Client: The target is a DUF4252 domain-containing protein from Alistipes putredinis, possibly just one domain of it, and the design is a 77-residue minibinder.

Target sequence: MKKLLFLTLLMLSVVGARAQQPSFIEFFGNYAVREGFTSVELGRRMMQMMTRQAGTDASLAQLLQGISSIRIIVADTLDRDFVAAAREVADKAPYQLLSSLSEEGQTARCYLAEGGRNGESEFLMVTYGPKETVVIDVVGTFDVTEVSRLSSFRPR

Starting binder: MRREFDEELERRIMGRIFKLVPALFDLIPAAGKGESPEDEEVKEPQRQLKSRIRSLIRALKKFRRRRRRRRRRREEE

What is the site like?

Consultant: It combines strands and helices. The binder's first helix lies against the target's M50, L60, L63, I67 and F142, while its second runs over strand residues including T38, M125 and V134. All structures and changes in binding here are a model's predictions, not experimental observations.

Client: The first round is E35V. What happens?

Consultant: Predicted binding is essentially unchanged. This binder loop position makes no lasting contact as either glutamate or valine, so the starting design stays.

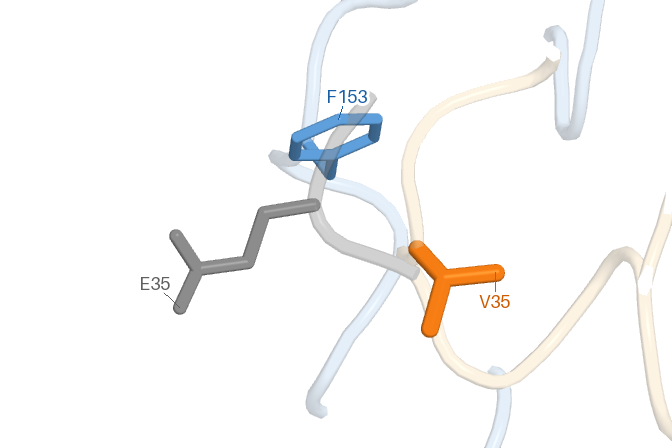
E35V near the target's F153, with the old side chain gray, the new one orange and target residues blue. Each close-up shows one of several predicted models, with close polar atoms joined by dashes; the text counts only contacts that most of the models share.

Client: What about M14W+F25L+G32R+I57A?

Consultant: The modelled interaction gets weaker, and the set is dropped. Originally, the binder's M14 touches the target's M50, F25 meets L63 and I67, G32 grazes L150, and I57 rests on V74, E132 and V134. The variant cannot be placed reliably. Shrinking two hydrophobic side chains may cost packing, but no single replacement can be blamed.

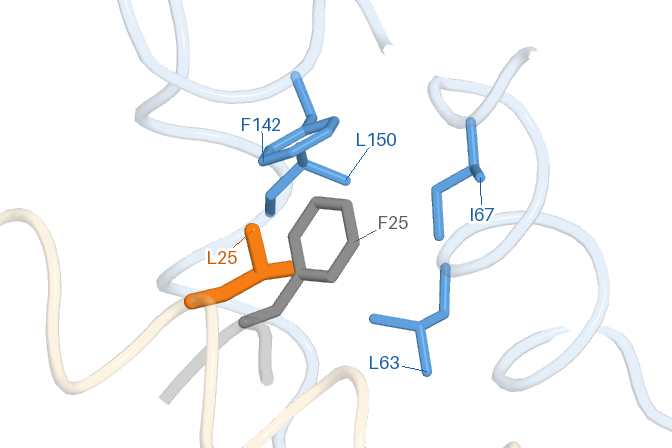
F25L with the target's L63, I67, F142 and L150.

Client: And P29I, in the first helix?

Consultant: It outperforms the starting design in silico and becomes the best design so far. Proline has no steady partner, whereas isoleucine leans on the target's E146, and the binder shifts position. The added contact may help, as may removing a proline, which cannot donate a helical backbone hydrogen bond.

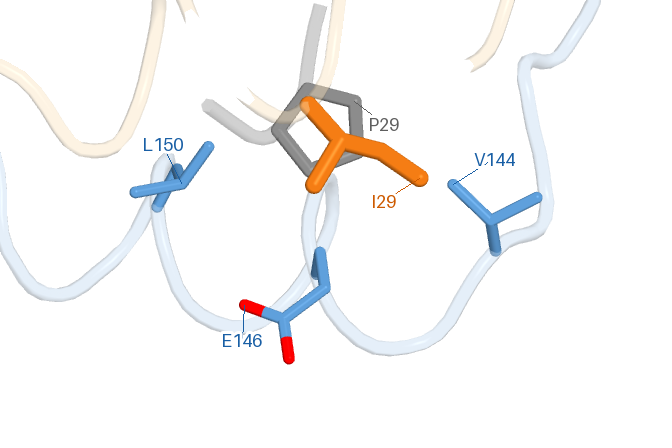
P29I with the target's V144, E146 and L150.

Client: How does R64V fare?

Consultant: It is expected to be a weaker binder, so arginine stays. From the second helix, R64 hydrogen-bonds to the target's T38 and forms a salt bridge with D76. The variant's placement is uncertain, but valine's short, nonpolar side chain can supply neither interaction, which plausibly explains the loss.

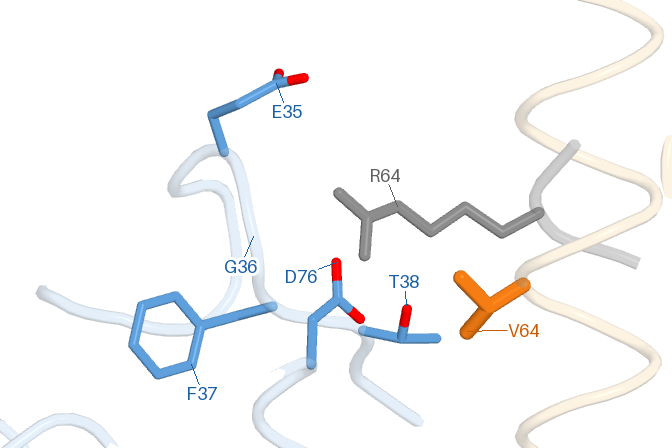
R64V with the target's E35, G36, F37, T38 and D76.

Client: What does P22A+L24F+F25L+I29R do?

Consultant: It underperforms in silico and is discarded. All these first-helix positions touch the target beforehand: P22 at L60 and L63, L24 at F123 and V138, F25 at L63, I67 and F142, and I29 at E146. No dependable arrangement emerges afterward, so their effects cannot be separated.

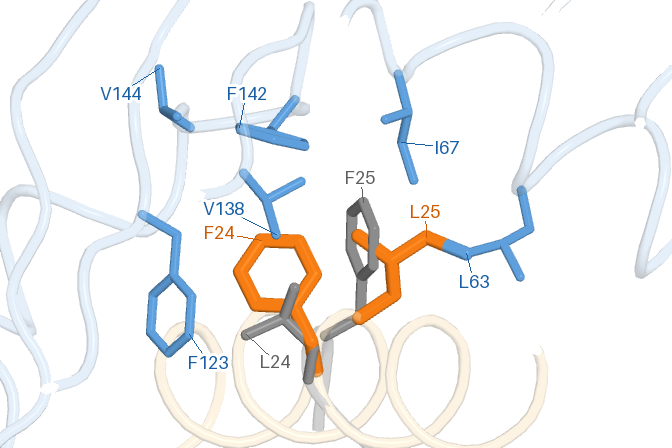
F25L and L24F with the target's L63, I67, F123, V138, F142 and V144.

Client: Next is G32K.

Consultant: The modelled interaction gets stronger, making this the best design so far. Glycine only brushes the target's L150, while lysine reaches E114 to form a salt bridge. The binder also resettles: its P37 meets the target's L98, Q46 hydrogen-bonds to the backbone of A108, and R47 pairs with E103. The benefit may come from both the new charge and that adjustment.

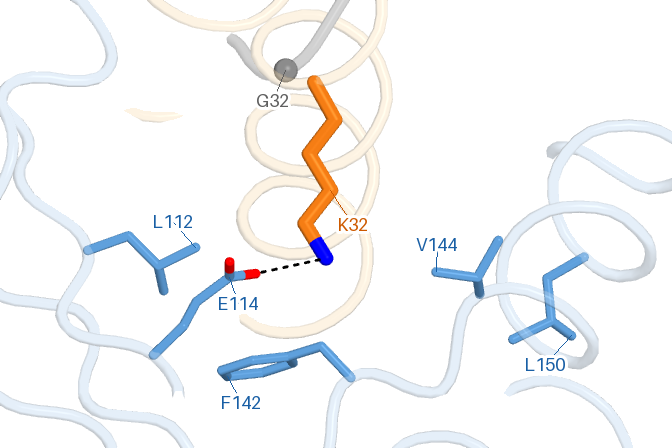
G32K with the target's L112, E114, F142, V144 and L150.

Client: What about F25L on its own?

Consultant: It is expected to be a much weaker binder, and is rejected. Phenylalanine spans the target's L63, I67, F142 and V147, but leucine reaches only L63 and F142. Elsewhere, the binder's M14 loses the target's Q53 and P37 loses L97, though R54 gains contact with E132. Leucine seems too small for this hydrophobic patch, which may also have hurt the earlier combinations containing it.

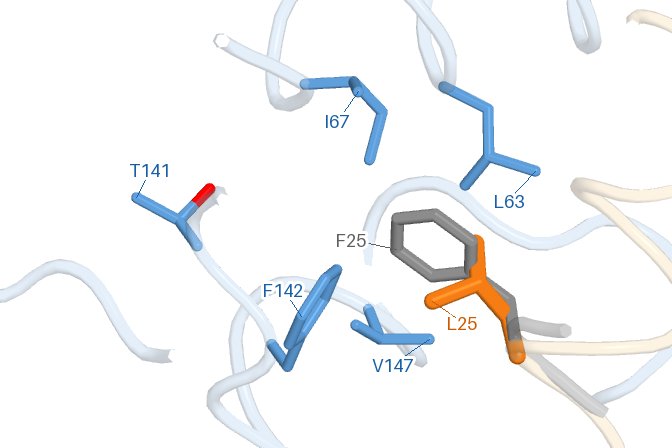
F25L with the target's L63, I67, T141, F142 and V147.

Client: And F25D?

Consultant: The modelled interaction gets much weaker, so F25 remains. No trustworthy structure results for the variant. Aspartate would give up the ring's broad surface and put a charge among nonpolar target side chains. With the leucine result, this suggests the position needs bulk as well as hydrophobicity.

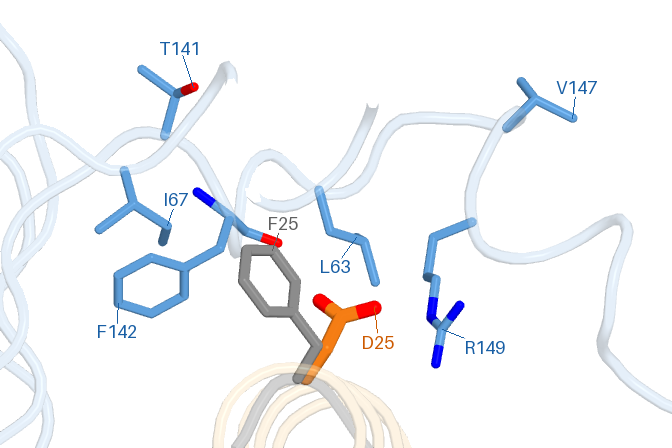
F25D with the target's L63, I67, T141, F142, V147 and R149.

Client: How does E10S+F25L+E38S+Q48E turn out?

Consultant: It underperforms by a wide margin in silico and is set aside. Binder positions 10 and 48 have no steady contacts before or after, and position 38 loses a glancing touch with the target's S100. L25 again misses the target's I67 and V147, and contacts along the first helix rearrange. F25L alone causes a large drop, so it is the likeliest cause.

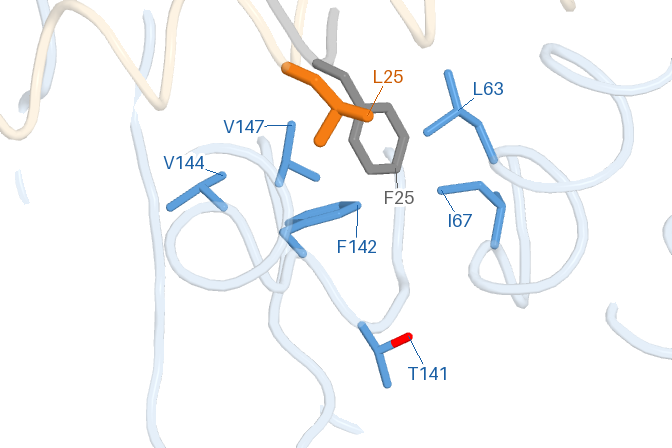
F25L with the target's L63, I67, T141, F142, V144 and V147.

Client: What happens with K50L, in the second helix?

Consultant: This is expected to be a stronger binder, and it becomes the best design so far. Lysine only skims the target's E103, Q106 and E132, whereas leucine nestles against A108, M125 and T127. The binder's F18 also gains the target's A54, and L24 gains F142. Despite the nearby acids, nonpolar packing appears more useful here than a loosely placed positive charge.

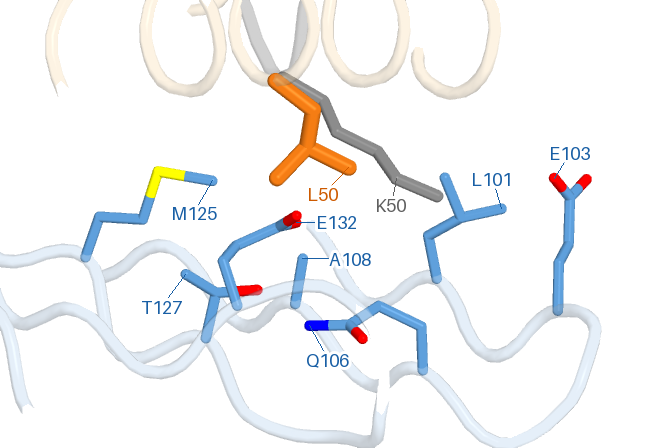
K50L with the target's L101, E103, Q106, A108, M125, T127 and E132.

Client: And A31T?

Consultant: The modelled interaction gets weaker, so alanine is retained. Both side chains touch the target's L98, but the binder's L24 loses contact with F142. Threonine's branched, polar side chain may sit less comfortably in this helix, though the contacts give only a partial explanation.

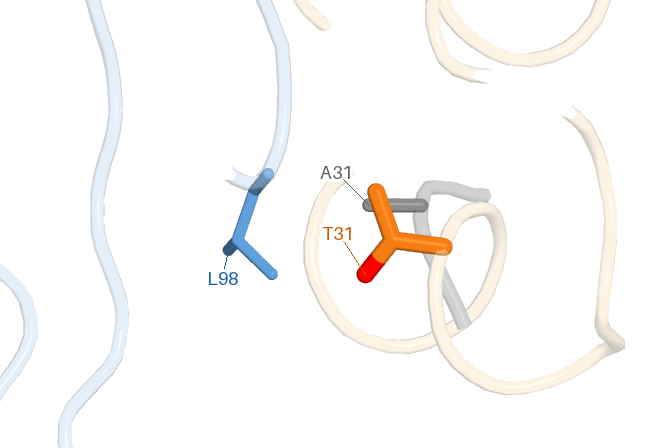
A31T with the target's L98.

Client: What does R68E change?

Consultant: It performs about the same in silico and is not adopted. Neither residue at this second-helix position engages the target steadily, which probably explains why reversing the charge matters so little.

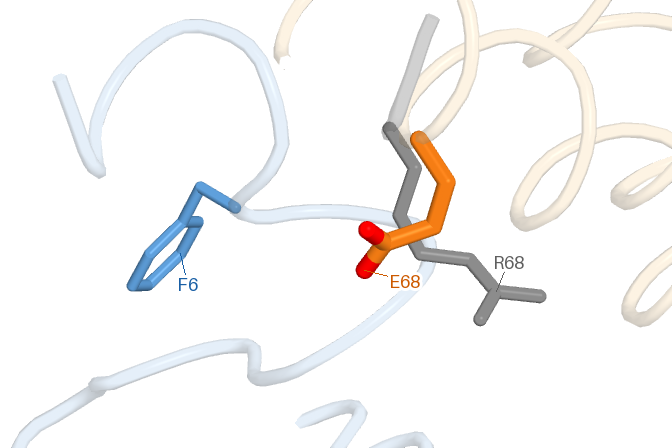
R68E with the target's F6.

Client: The next round is R3I+M14W+F18Y+L56F.

Consultant: It outperforms in silico, and the whole set enters the best design so far. In the binder's opening loop, R3 has no steady partner, but I3 lies along the target's T38, S39 and V40 and forms a backbone hydrogen bond with S39. The binder's M1 also bonds to the backbones of F37 and S39, rather like an added strand.

W14 keeps methionine's contacts with the target's M50 and Q53 and adds M46 and M49. Y18 preserves phenylalanine's packing and adds a hydrogen bond to the backbone of M50. F56 rests on the target's I72, which leucine hardly reaches. The binder's R54 also no longer sits close to the like-charged K131. Larger hydrophobic surfaces and new hydrogen bonds could all contribute, but none is isolated.

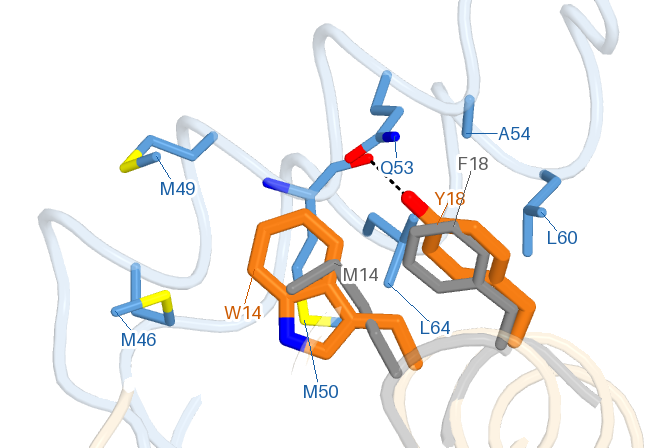
F18Y and M14W with the target's M46, M49, M50, Q53, A54, L60 and L64.

Client: What about M1L+W14S+K32N+Q46W?

Consultant: Predicted binding holds roughly level, so the set is not carried forward. L1 keeps the backbone bonds and adds contact with the target's T38. S14 gives up nearly all of tryptophan's packing, and N32 exchanges the E114 salt bridge for contact with V144. W46 loses glutamine's hydrogen bonds to the target's S99 and A108, but spreads across L101, E103, Q106, A108 and T127, hydrogen-bonding to the last. The binder shifts, and gains may offset losses. Evidently W14 and K32 are not indispensable in this combination.

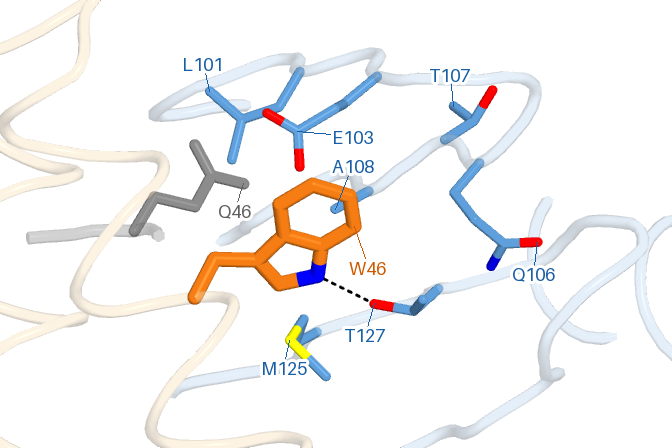
Q46W with the target's L101, E103, Q106, T107, A108, M125 and T127.

Client: And D26S?

Consultant: The modelled interaction stays much as it was, and aspartate remains. In the first helix, D26 merely grazes the target's L150, and serine has no lasting contact. Some packing appears elsewhere, including the binder's F5 and I17 against the target's L42, without a clear benefit.

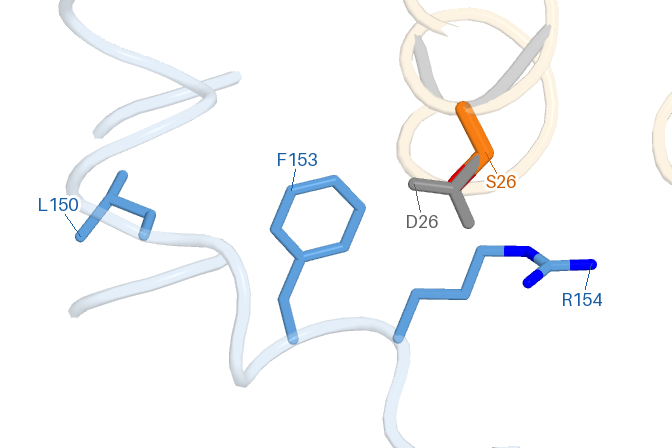
D26S with the target's L150, F153 and R154.

Client: How does R2H+E10Q+R52K+R64Q do?

Consultant: It is expected to be a weaker binder and is not kept. Q64 still hydrogen-bonds to the target's T38 but lacks the D76 salt bridge. Q10 loses the hydrogen bond that E10 now makes to the target's Q53, H2 loses arginine's faint contacts, and position 52 stays disengaged. The binder's M1 and I3 also lose their backbone bonds to S39. The missing salt bridge fits the R64V result, but any of these losses could matter.

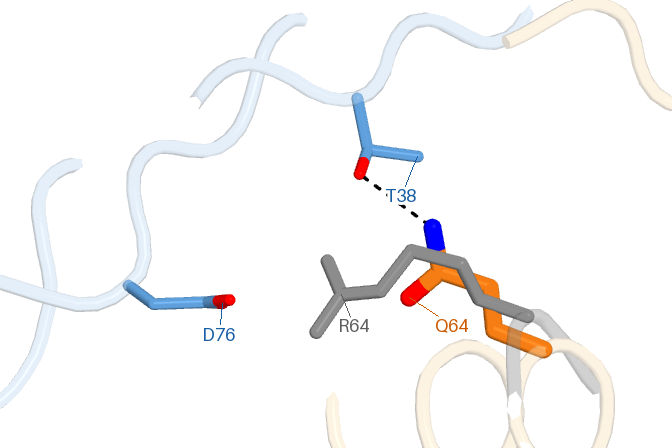
R64Q with the target's T38 and D76.

Client: Which design is best overall?

Consultant: The one carrying R3I+M14W+F18Y+P29I+G32K+K50L+L56F. It is expected to be a much stronger binder than the starting design, and its interface is predicted with confidence.

Final binder: MRIEFDEELERRIWGRIYKLVPALFDLIIAAKKGESPEDEEVKEPQRQLLSRIRSFIRALKKFRRRRRRRRRRREEE

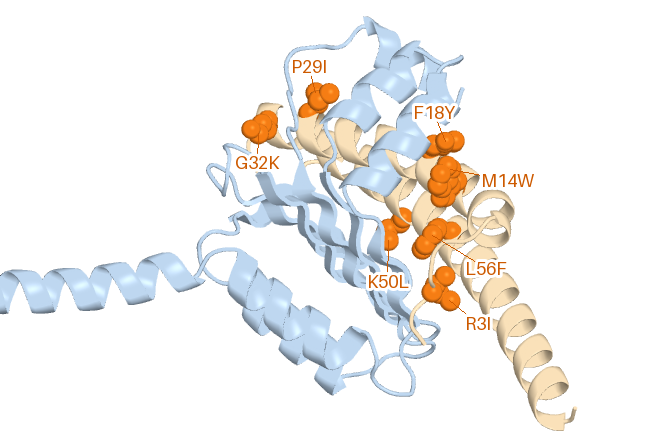
The whole final complex, with the target pale blue, the binder pale orange and side chains that differ from the start as orange spheres.

Client: So what does this target want from a binder?

Consultant: The predictions favor broad hydrophobic packing, supported by well-placed polar contacts. The clearest preference is for phenylalanine at binder position 25, against the target's L63, I67 and F142. Single replacements also favor isoleucine over proline at 29, alanine over threonine at 31, and leucine at 50, finally resting on the target's Q106 and T127. Positive charges suit position 64, beside the target's D76, and position 32, beside E114, although the latter can be traded away in combination.

Isoleucine at 3, on the target's T38 to V40, aromatics at 14 and 18, around M50, and phenylalanine at 56, on I72, are supported only as a group. The binder's L24, I28, L49, I53 and I57 supply further nonpolar packing. Positions 26, 35 and 68 tolerate the replacements tried. The models argue against shrinking or charging position 25, putting threonine at 31, and removing the arginine at 64.